A surface crowded with carboxylates poses an awkward chemical problem: acidic side chains are comfortable in water, and a binder has to repay the cost of displacing that water. This site, on a GIY-YIG nuclease family protein from Eggerthellaceae, combined an acidic strand and loop with a helix on which alanines and leucines lay among more acids.

The target sequence: MQTDRRKELRDAYKSRRPDMGVVELRCTATGQHFLGITRDAAKELNSLRAKLNGGGHPNRPLQQLWSEHGENGFDFHVADTLEYENPEDVSADDLQALRDLLLAEDPEACKIWK

The starting design, a three-helix minibinder of 87 residues: SEQIMAIRPLYRLIRLLRMMIRYKRIKREQEVSEERKEVYAYIKRQYRRVKAEVMRKYRELKERGLVNEEIEELMEEAERLMRELAQ

Modelled complex:
Amino acid sequence: MQTDRRKELRDAYKSRRPDMGVVELRCTATGQHFLGITRDAAKELNSLRAKLNGGGHPNRPLQQLWSEHGENGFDFHVADTLEYENPEDVSADDLQALRDLLLAEDPEACKIWK
Amino acid sequence: SEQIMAIRPLYRLIRLLRMMIRYKRIKREQEVSEERKEVYAYIKRQYRRVKAEVMRKYRELKERGLVNEEIEELMEEAERLMRELAQ
């Protein structure tokens, strides 16, 4: 009884924690895909959508695909995550290393940002 | 607070182990460029440092009877990943 409740509380706490790691935008028509570091995947989607819909994203190939195919022509998902107790404990270098590993797995993948 | 100080490097150790396992898979499947070798060198260097820190902190807490369930669960996961990495 008491052990089950403690596990339930830990599971609920962990499920509220933002996904931190690497996200992927994939153009479904062309298969082109783009990887980016994020400390909060849900917020990253909102930020990317706003930037790309506004026409101002600095990745010109990605912006062109977005403008051509629209938001509905892309899949957005979390490609991989880093587990953490405190989000400030995850260094930018660790996130960069994860992204670079994912780029190494797929030579066709590009960065979302720079 | 002493538990938190042990939990932080444990989470980092698990993150580093997962990245090392992923790199080992990549290396089996394809030729690795010099830039990708540098990524792995960074991860491996951090892994060795963080593993030493974790083992020291875990031993100290265990000698004082301060290891809690979360620390034990994280240690078990880290040990599982180390076994996977060795394969």
């Amino acid at each position: 009884m008491q052990t089950d409740r403690r596990k339930e509380l830990r599971d609920a706490y962990k499920s509220r924690r933002p996904d931190m790691g690497v996200v992927e935008l994939r153009c479904t028509a062309t298969g082109q895909h783009f990887l980016g570091i994020t400390r909060d995947a849900a917020k990253e989607l909102n930020s990317l959508r706003a930037k790309l819909n506004g026409g101002g994203h600095p990745n010109r190939p990605l912006q062109q695909l977005w403008s051509e195919h629209g938001e509905n022509g892309f899949d957005f998902h979390v490609a991989d995550t880093l587990e953490y107790e405190n989000p400030e404990d995850v260094s930018a270098d660790d996130l960069q290393a994860l992204r670079d590993l994912l780029l190494a797995e797929d030579p066709e993948a590009c960065k979302i940002w720079k | 607070s002493e538990q938190i100080m042990a939990i932080r490097p444990l989470y980092r150790l698990i993150r580093l182990l997962r990245m090392m396992i992923r790199y080992k898979r990549i290396k089996r499947e394809q030729e690795v460029s010099e830039e990708r070798k540098e990524v792995y060198a960074y991860i491996k260097r951090q892994y060795r440092r963080v593993k030493a820190e974790v083992m020291r902190k875990y031993r100290e807490l265990k000698e004082r009877g301060l290891v809690n369930e979360e620390i034990e669960e994280l240690m078990e996961e880290a040990e599982r990943l180390m076994r996977e990495l060795a394969q």

All structures and effects on binding described here were computed, and none was confirmed by experiment.

The first design carried I43L, in the binder's second helix, where the isoleucine had rested against the target's A97 and L101. The replacement was expected to help greatly, and this design became the current lead. The leucine only grazed those same residues, but over in the first helix the binder's R8 gained contact with target E85 and N86, and its R15 hydrogen-bonded to the backbone of target D89. Perhaps leucine's shape let the whole binder settle better, since the local contacts alone did not explain the gain.

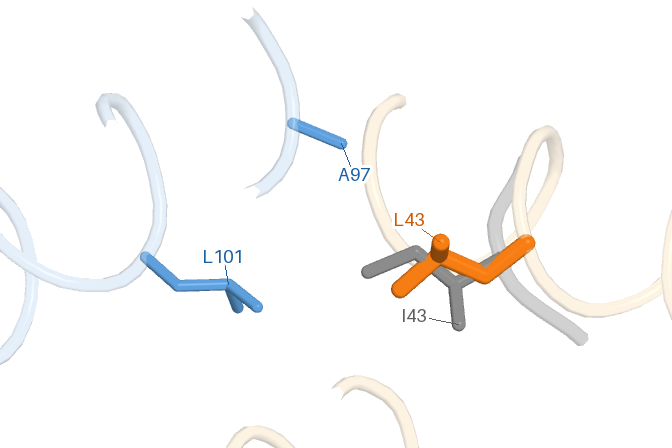
I43L beside A97 and L101, with the old side chain in gray, the new one in orange and target residues in blue. Each close-up shows one of several predicted models, with close polar atoms joined by dashes; some don't hold up in repeat predictions, and the text doesn't count them.

L43F put an aromatic ring in place of that leucine and its light touch on target A97 and L101. This was expected to hurt badly, so leucine stayed. The phenylalanine pressed on A97, and although some contacts formed elsewhere, the binder's I7 and R8 came away from target E85, and R8 from N86 too. A rigid ring here may have tilted the binder off the acidic loop.

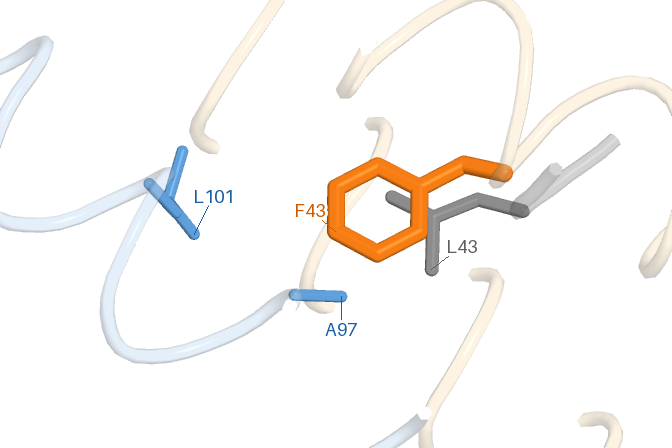
L43F with the target's A97 and L101.

One turn earlier on the same helix, V39F replaced a valine that also lay against target A97 and L101. It was expected to hurt severely and was not kept. No reliable placement of the binder emerged, leaving no new contacts to interpret. The ring may have fitted poorly among the neighbours it had in this design, but that was only a guess.

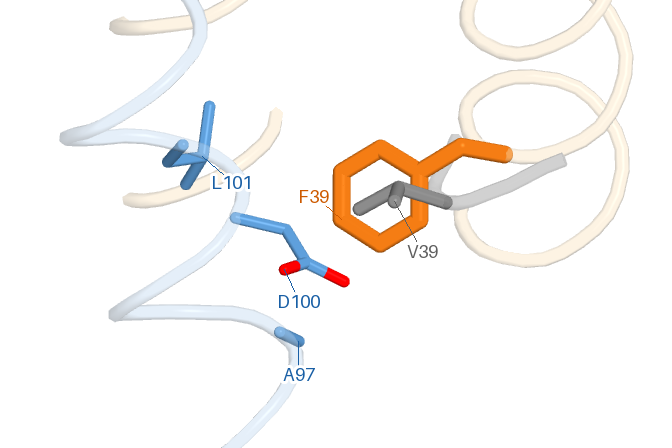
V39F near target residues A97, D100 and L101.

In the first helix, I26E introduced an acid where isoleucine had covered the target's L101, A104 and E105. The change was expected to hurt a great deal, and the current lead stood. Of these partners the glutamate kept only E105, setting negative charge against negative charge, and the salt bridge from binder R25 to that residue disappeared. Repulsion and the loss of nonpolar cover probably both contributed.

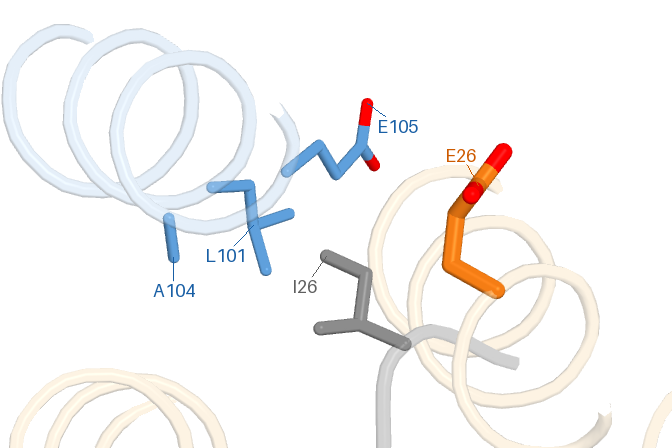
I26E facing L101, A104 and E105 of the target.

The next design made R36Y in the second helix, where arginine had leaned on target A104 and hydrogen-bonded to its backbone. Tyrosine was expected to help substantially, and it joined L43 in the current lead. It gave up the hydrogen bond but lay across target D100, L103 and A104, while the binder's Q30 gained contact with target E105 and its R22 and R25 lost some of their contacts. The likely advantage was an uncharged, largely hydrophobic side chain covering more of the target helix.

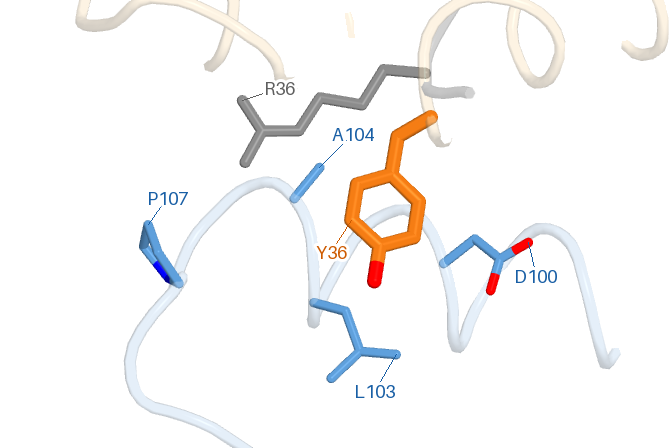
R36Y alongside target D100, L103, A104 and P107.

R15N shortened a first-helix residue that had touched target L82 and E83 and hydrogen-bonded to the backbones of E83 and D89. The replacement was expected to help, and it was carried forward with L43 and Y36. Asparagine retained the L82 contact and the bond to the E83 backbone, and binder R22 regained its contact with target L101. A short amide plausibly made the useful hydrogen bond with less flexible chain to immobilize, which could outweigh losing a positive charge near an acidic surface.

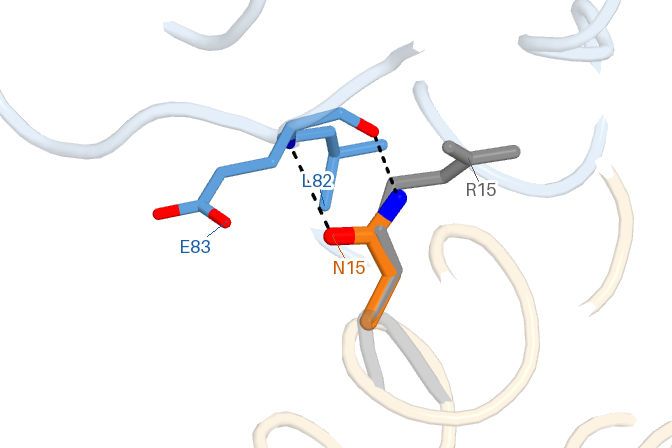
R15N with target L82 and E83, the old binder superimposed on the new pose.

Y36L exchanged the ring lying over target D100, L103 and A104 for an aliphatic side chain. It was expected to make little difference, so tyrosine remained. Leucine still reached D100 and A104 and touched L101 instead of L103, suggesting that this position needed hydrophobic cover more than it needed an aromatic ring.

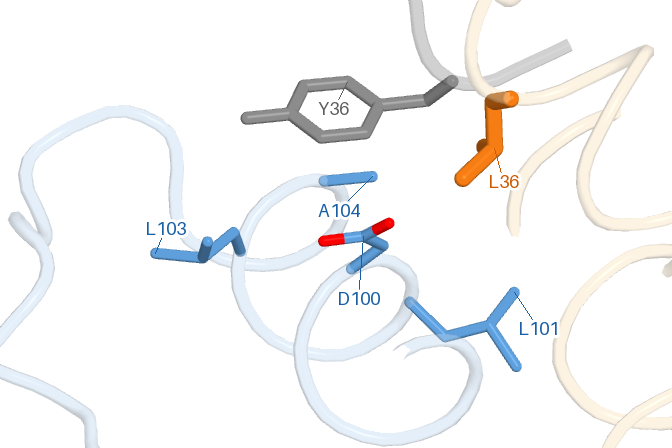
Y36L against the target's D100, L101, L103 and A104.

With Y11K, the change fell on a first-helix tyrosine that had lain along target E83, Y84 and E85 and hydrogen-bonded to target K14. Lysine was expected neither to help nor to hurt, and was not adopted. It followed the same stretch of loop and formed a salt bridge with E85, but also approached the target's positively charged R17. That repulsion and the lost hydrogen bond may have cancelled the new attraction.

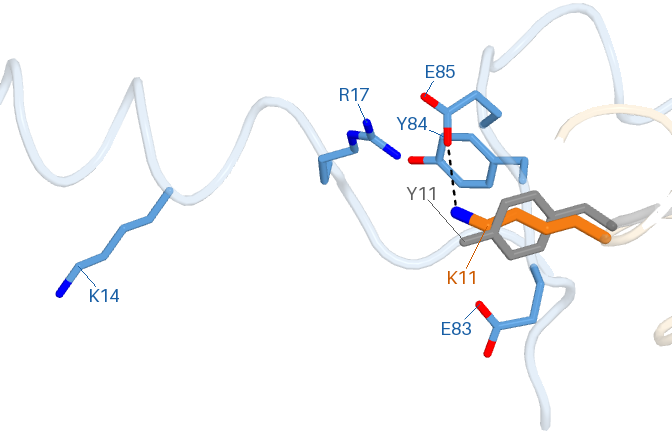
Y11K among target residues K14, R17, E83, Y84 and E85.

V39W placed the largest side chain where the current lead's valine met target A97, D100 and L101. Binding was expected to stay about the same, and valine was retained. The tryptophan stretched over target D93, Q96, A97 and D100, hydrogen-bonding to D100, while binder Y36 lost its contacts with target D100 and L103. One patch of contact had apparently been traded for another. Size alone therefore could not explain the earlier phenylalanine result, though that design had also differed at positions 15 and 36.

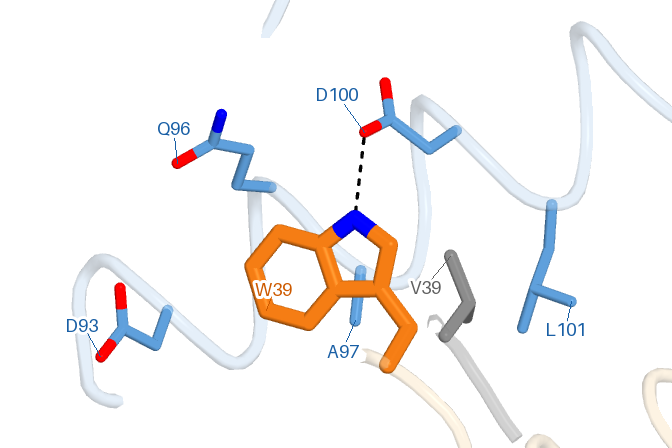
V39W with D93, Q96, A97, D100 and L101 of the target.

In Y36M, a flexible thioether replaced the tyrosine covering target D100, L103 and A104. No appreciable effect was expected, and the current lead was unchanged. Like leucine, methionine touched D100, L101 and A104, strengthening the inference that several uncharged, greasy side chains could serve here.

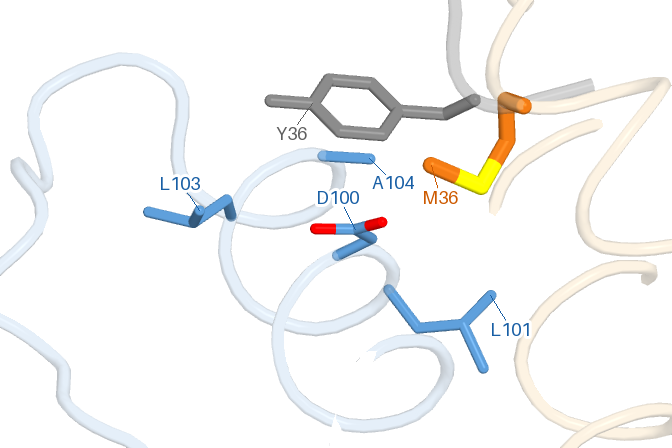
Y36M next to target D100, L101, L103 and A104.

Near the binder's amino terminus, I7R replaced an isoleucine that had rested on target E85. Its expected effect was neutral, so isoleucine stayed. Arginine formed a salt bridge with E85, and the binder's I4 came into contact with that glutamate as well. An ion pair at the edge of an interface often barely repays the water it displaces, which may have been the case here.

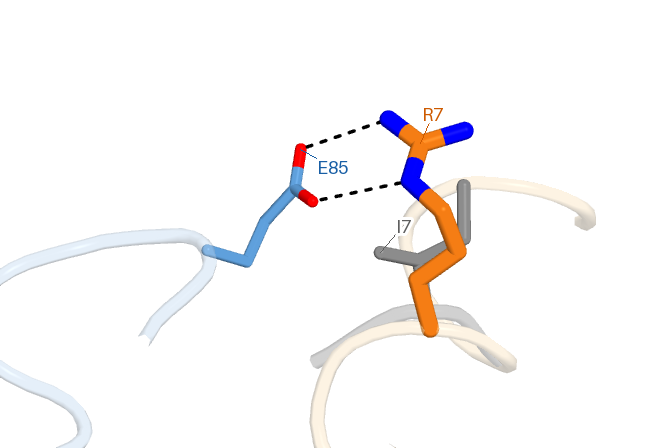
I7R and the target's E85.

Y11M removed the ring that ran along target E83, Y84 and E85, together with its hydrogen bond to target K14. This was expected to leave binding much as it was, and it was not carried forward. Methionine held on to Y84 and E85, while E83 lost both this contact and its salt bridge to binder R18. Those interactions with E83 seemed to contribute little on balance.

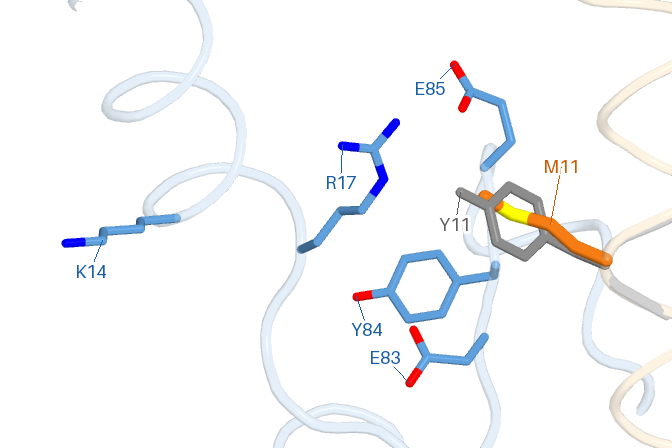
Y11M beside target K14, R17, E83, Y84 and E85.

Y11H set a smaller, polar ring in place of the same tyrosine, the partner of target K14 and the E83 to E85 stretch. Neither help nor harm was expected, and tyrosine was kept. Histidine preserved the contacts along the loop without bonding to K14, and the bridge from binder R18 to target E83 again went missing. The loop appeared to accept quite different side chains lying over it.

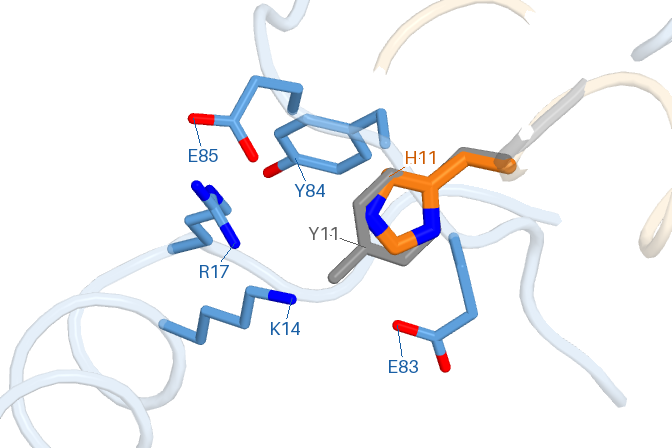
Y11H with the target's K14, R17, E83, Y84 and E85.

R8A cut back a first-helix arginine that had touched target E85 and D89 and formed a salt bridge with the latter. The truncation was expected to matter little, and the current lead stood. Alanine kept only a contact with D89. However attractive the salt bridge looked, it probably added little once competition from water was taken into account.

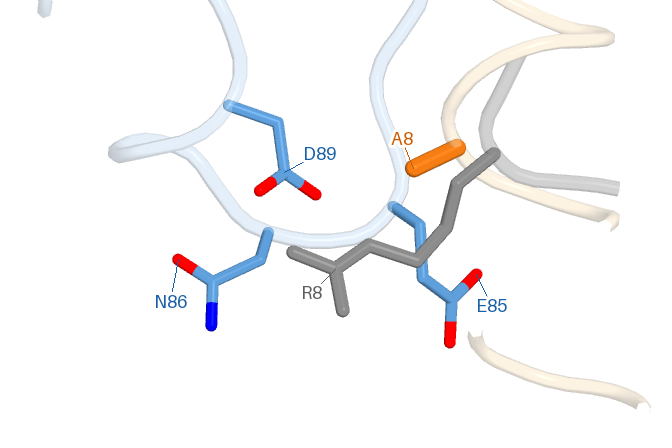
R8A near target residues E85, N86 and D89.

Farther along that helix, R22M took the charge from a residue that had bridged target D80 and E105 while lying against L101. The expected binding hardly moved, and arginine remained. Methionine maintained the L101 contact without the salt bridges, so the nonpolar stem of the arginine may have been as useful as its charged tip.

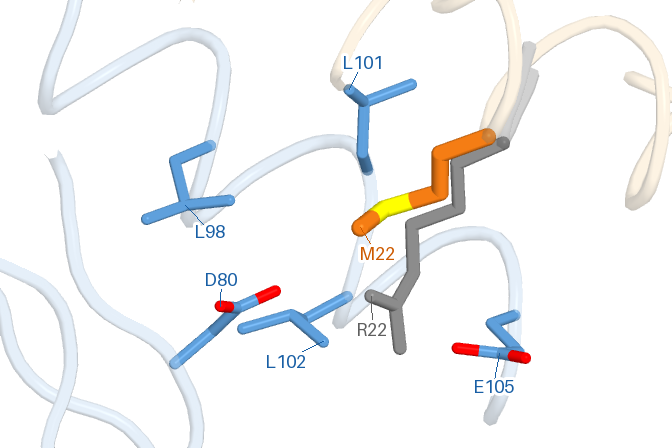
R22M among the target's D80, L98, L101, L102 and E105.

In the loop after the binder's first helix, Q30R replaced a glutamine that had touched target E105 and hydrogen-bonded to the backbone of A104. It was expected to be an even exchange and was left behind. Arginine abandoned those interactions for a contact with target P107 and found no salt bridge, which suggested a permissive position on the rim.

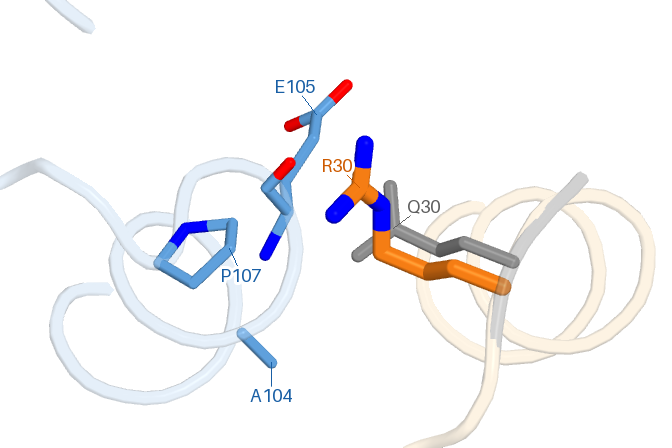
Q30R alongside target A104, E105 and P107.

V39L added a carbon to the valine nestled against target A97, D100 and L101. Leucine was expected to do about as well, so valine stayed in place. It touched the same residues, and presumably the extra carbon found little new surface to bury.

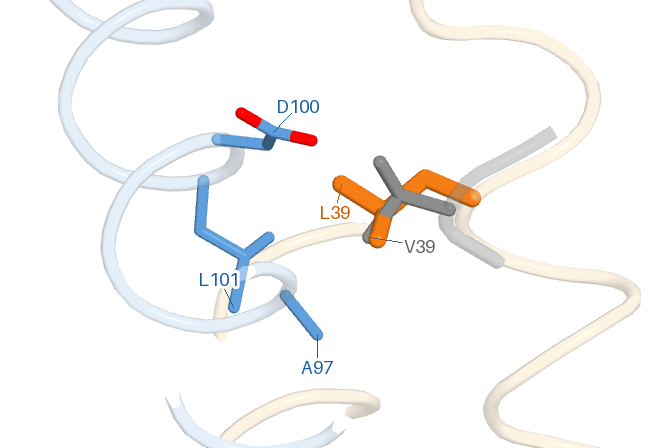
V39L facing A97, D100 and L101 of the target.

Y11F removed just the hydroxyl from the tyrosine that bonded to target K14 and covered E83, Y84 and E85. Essentially no change in binding was expected, and the current lead kept its tyrosine. Phenylalanine covered the same residues, while binder I4 took over from I7 against target E85. This was the most direct indication that the bond to K14 was dispensable.

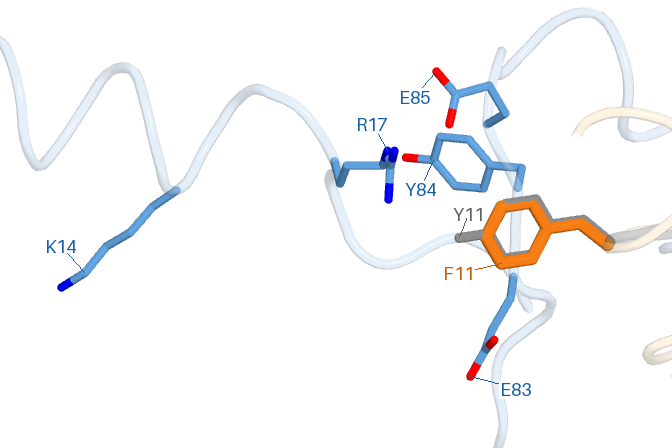
Y11F with target residues K14, R17, E83, Y84 and E85.

The best design overall carried R15N/R36Y/I43L. Its interface was modelled with confidence, and it was predicted to bind far better than the starting design.

Its sequence: SEQIMAIRPLYRLINLLRMMIRYKRIKREQEVSEEYKEVYAYLKRQYRRVKAEVMRKYRELKERGLVNEEIEELMEEAERLMRELAQ

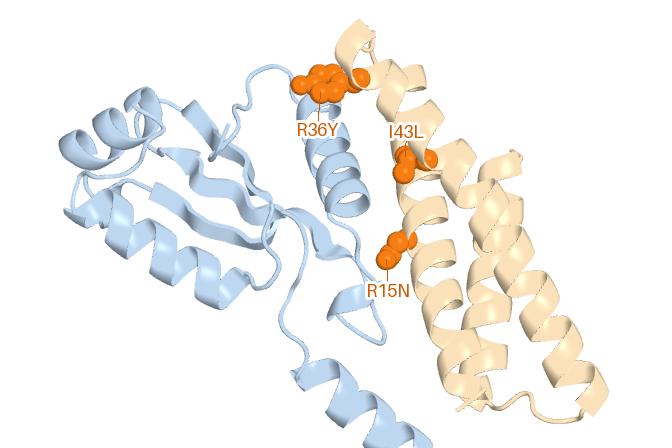
The whole final complex, with the target in pale blue, the binder in pale orange and the side chains of R15N/R36Y/I43L as orange spheres.

Taken together, the predictions favored a binder that laid hydrophobic side chains along the target helix from A97 to A104. Binder position 36 did best with an uncharged residue reaching target D100 and A104, whether tyrosine, leucine or methionine. Position 43 was sensitive to shape, with leucine far ahead of both isoleucine and phenylalanine. Position 39 accepted valine, leucine or tryptophan, and position 26 preferred isoleucine to an acid. The binder's M19, Y23 and Y42 also lay on this helix, but they were never varied, so their importance remained untested.

Along the acidic strand and loop, the predictions favored asparagine at binder position 15, touching target L82 and bonding to the E83 backbone. Binder positions 7, 8, 11, 22 and 30 tolerated every replacement tried, and adding or removing salt bridges there made little computed difference. The things to avoid were a negative charge at position 26 beside target E105, phenylalanine at 43 and, at least in the setting where it was tried, phenylalanine at 39. For all the target's acidity, predicted binding responded more to well-fitted side chains than to added positive charge.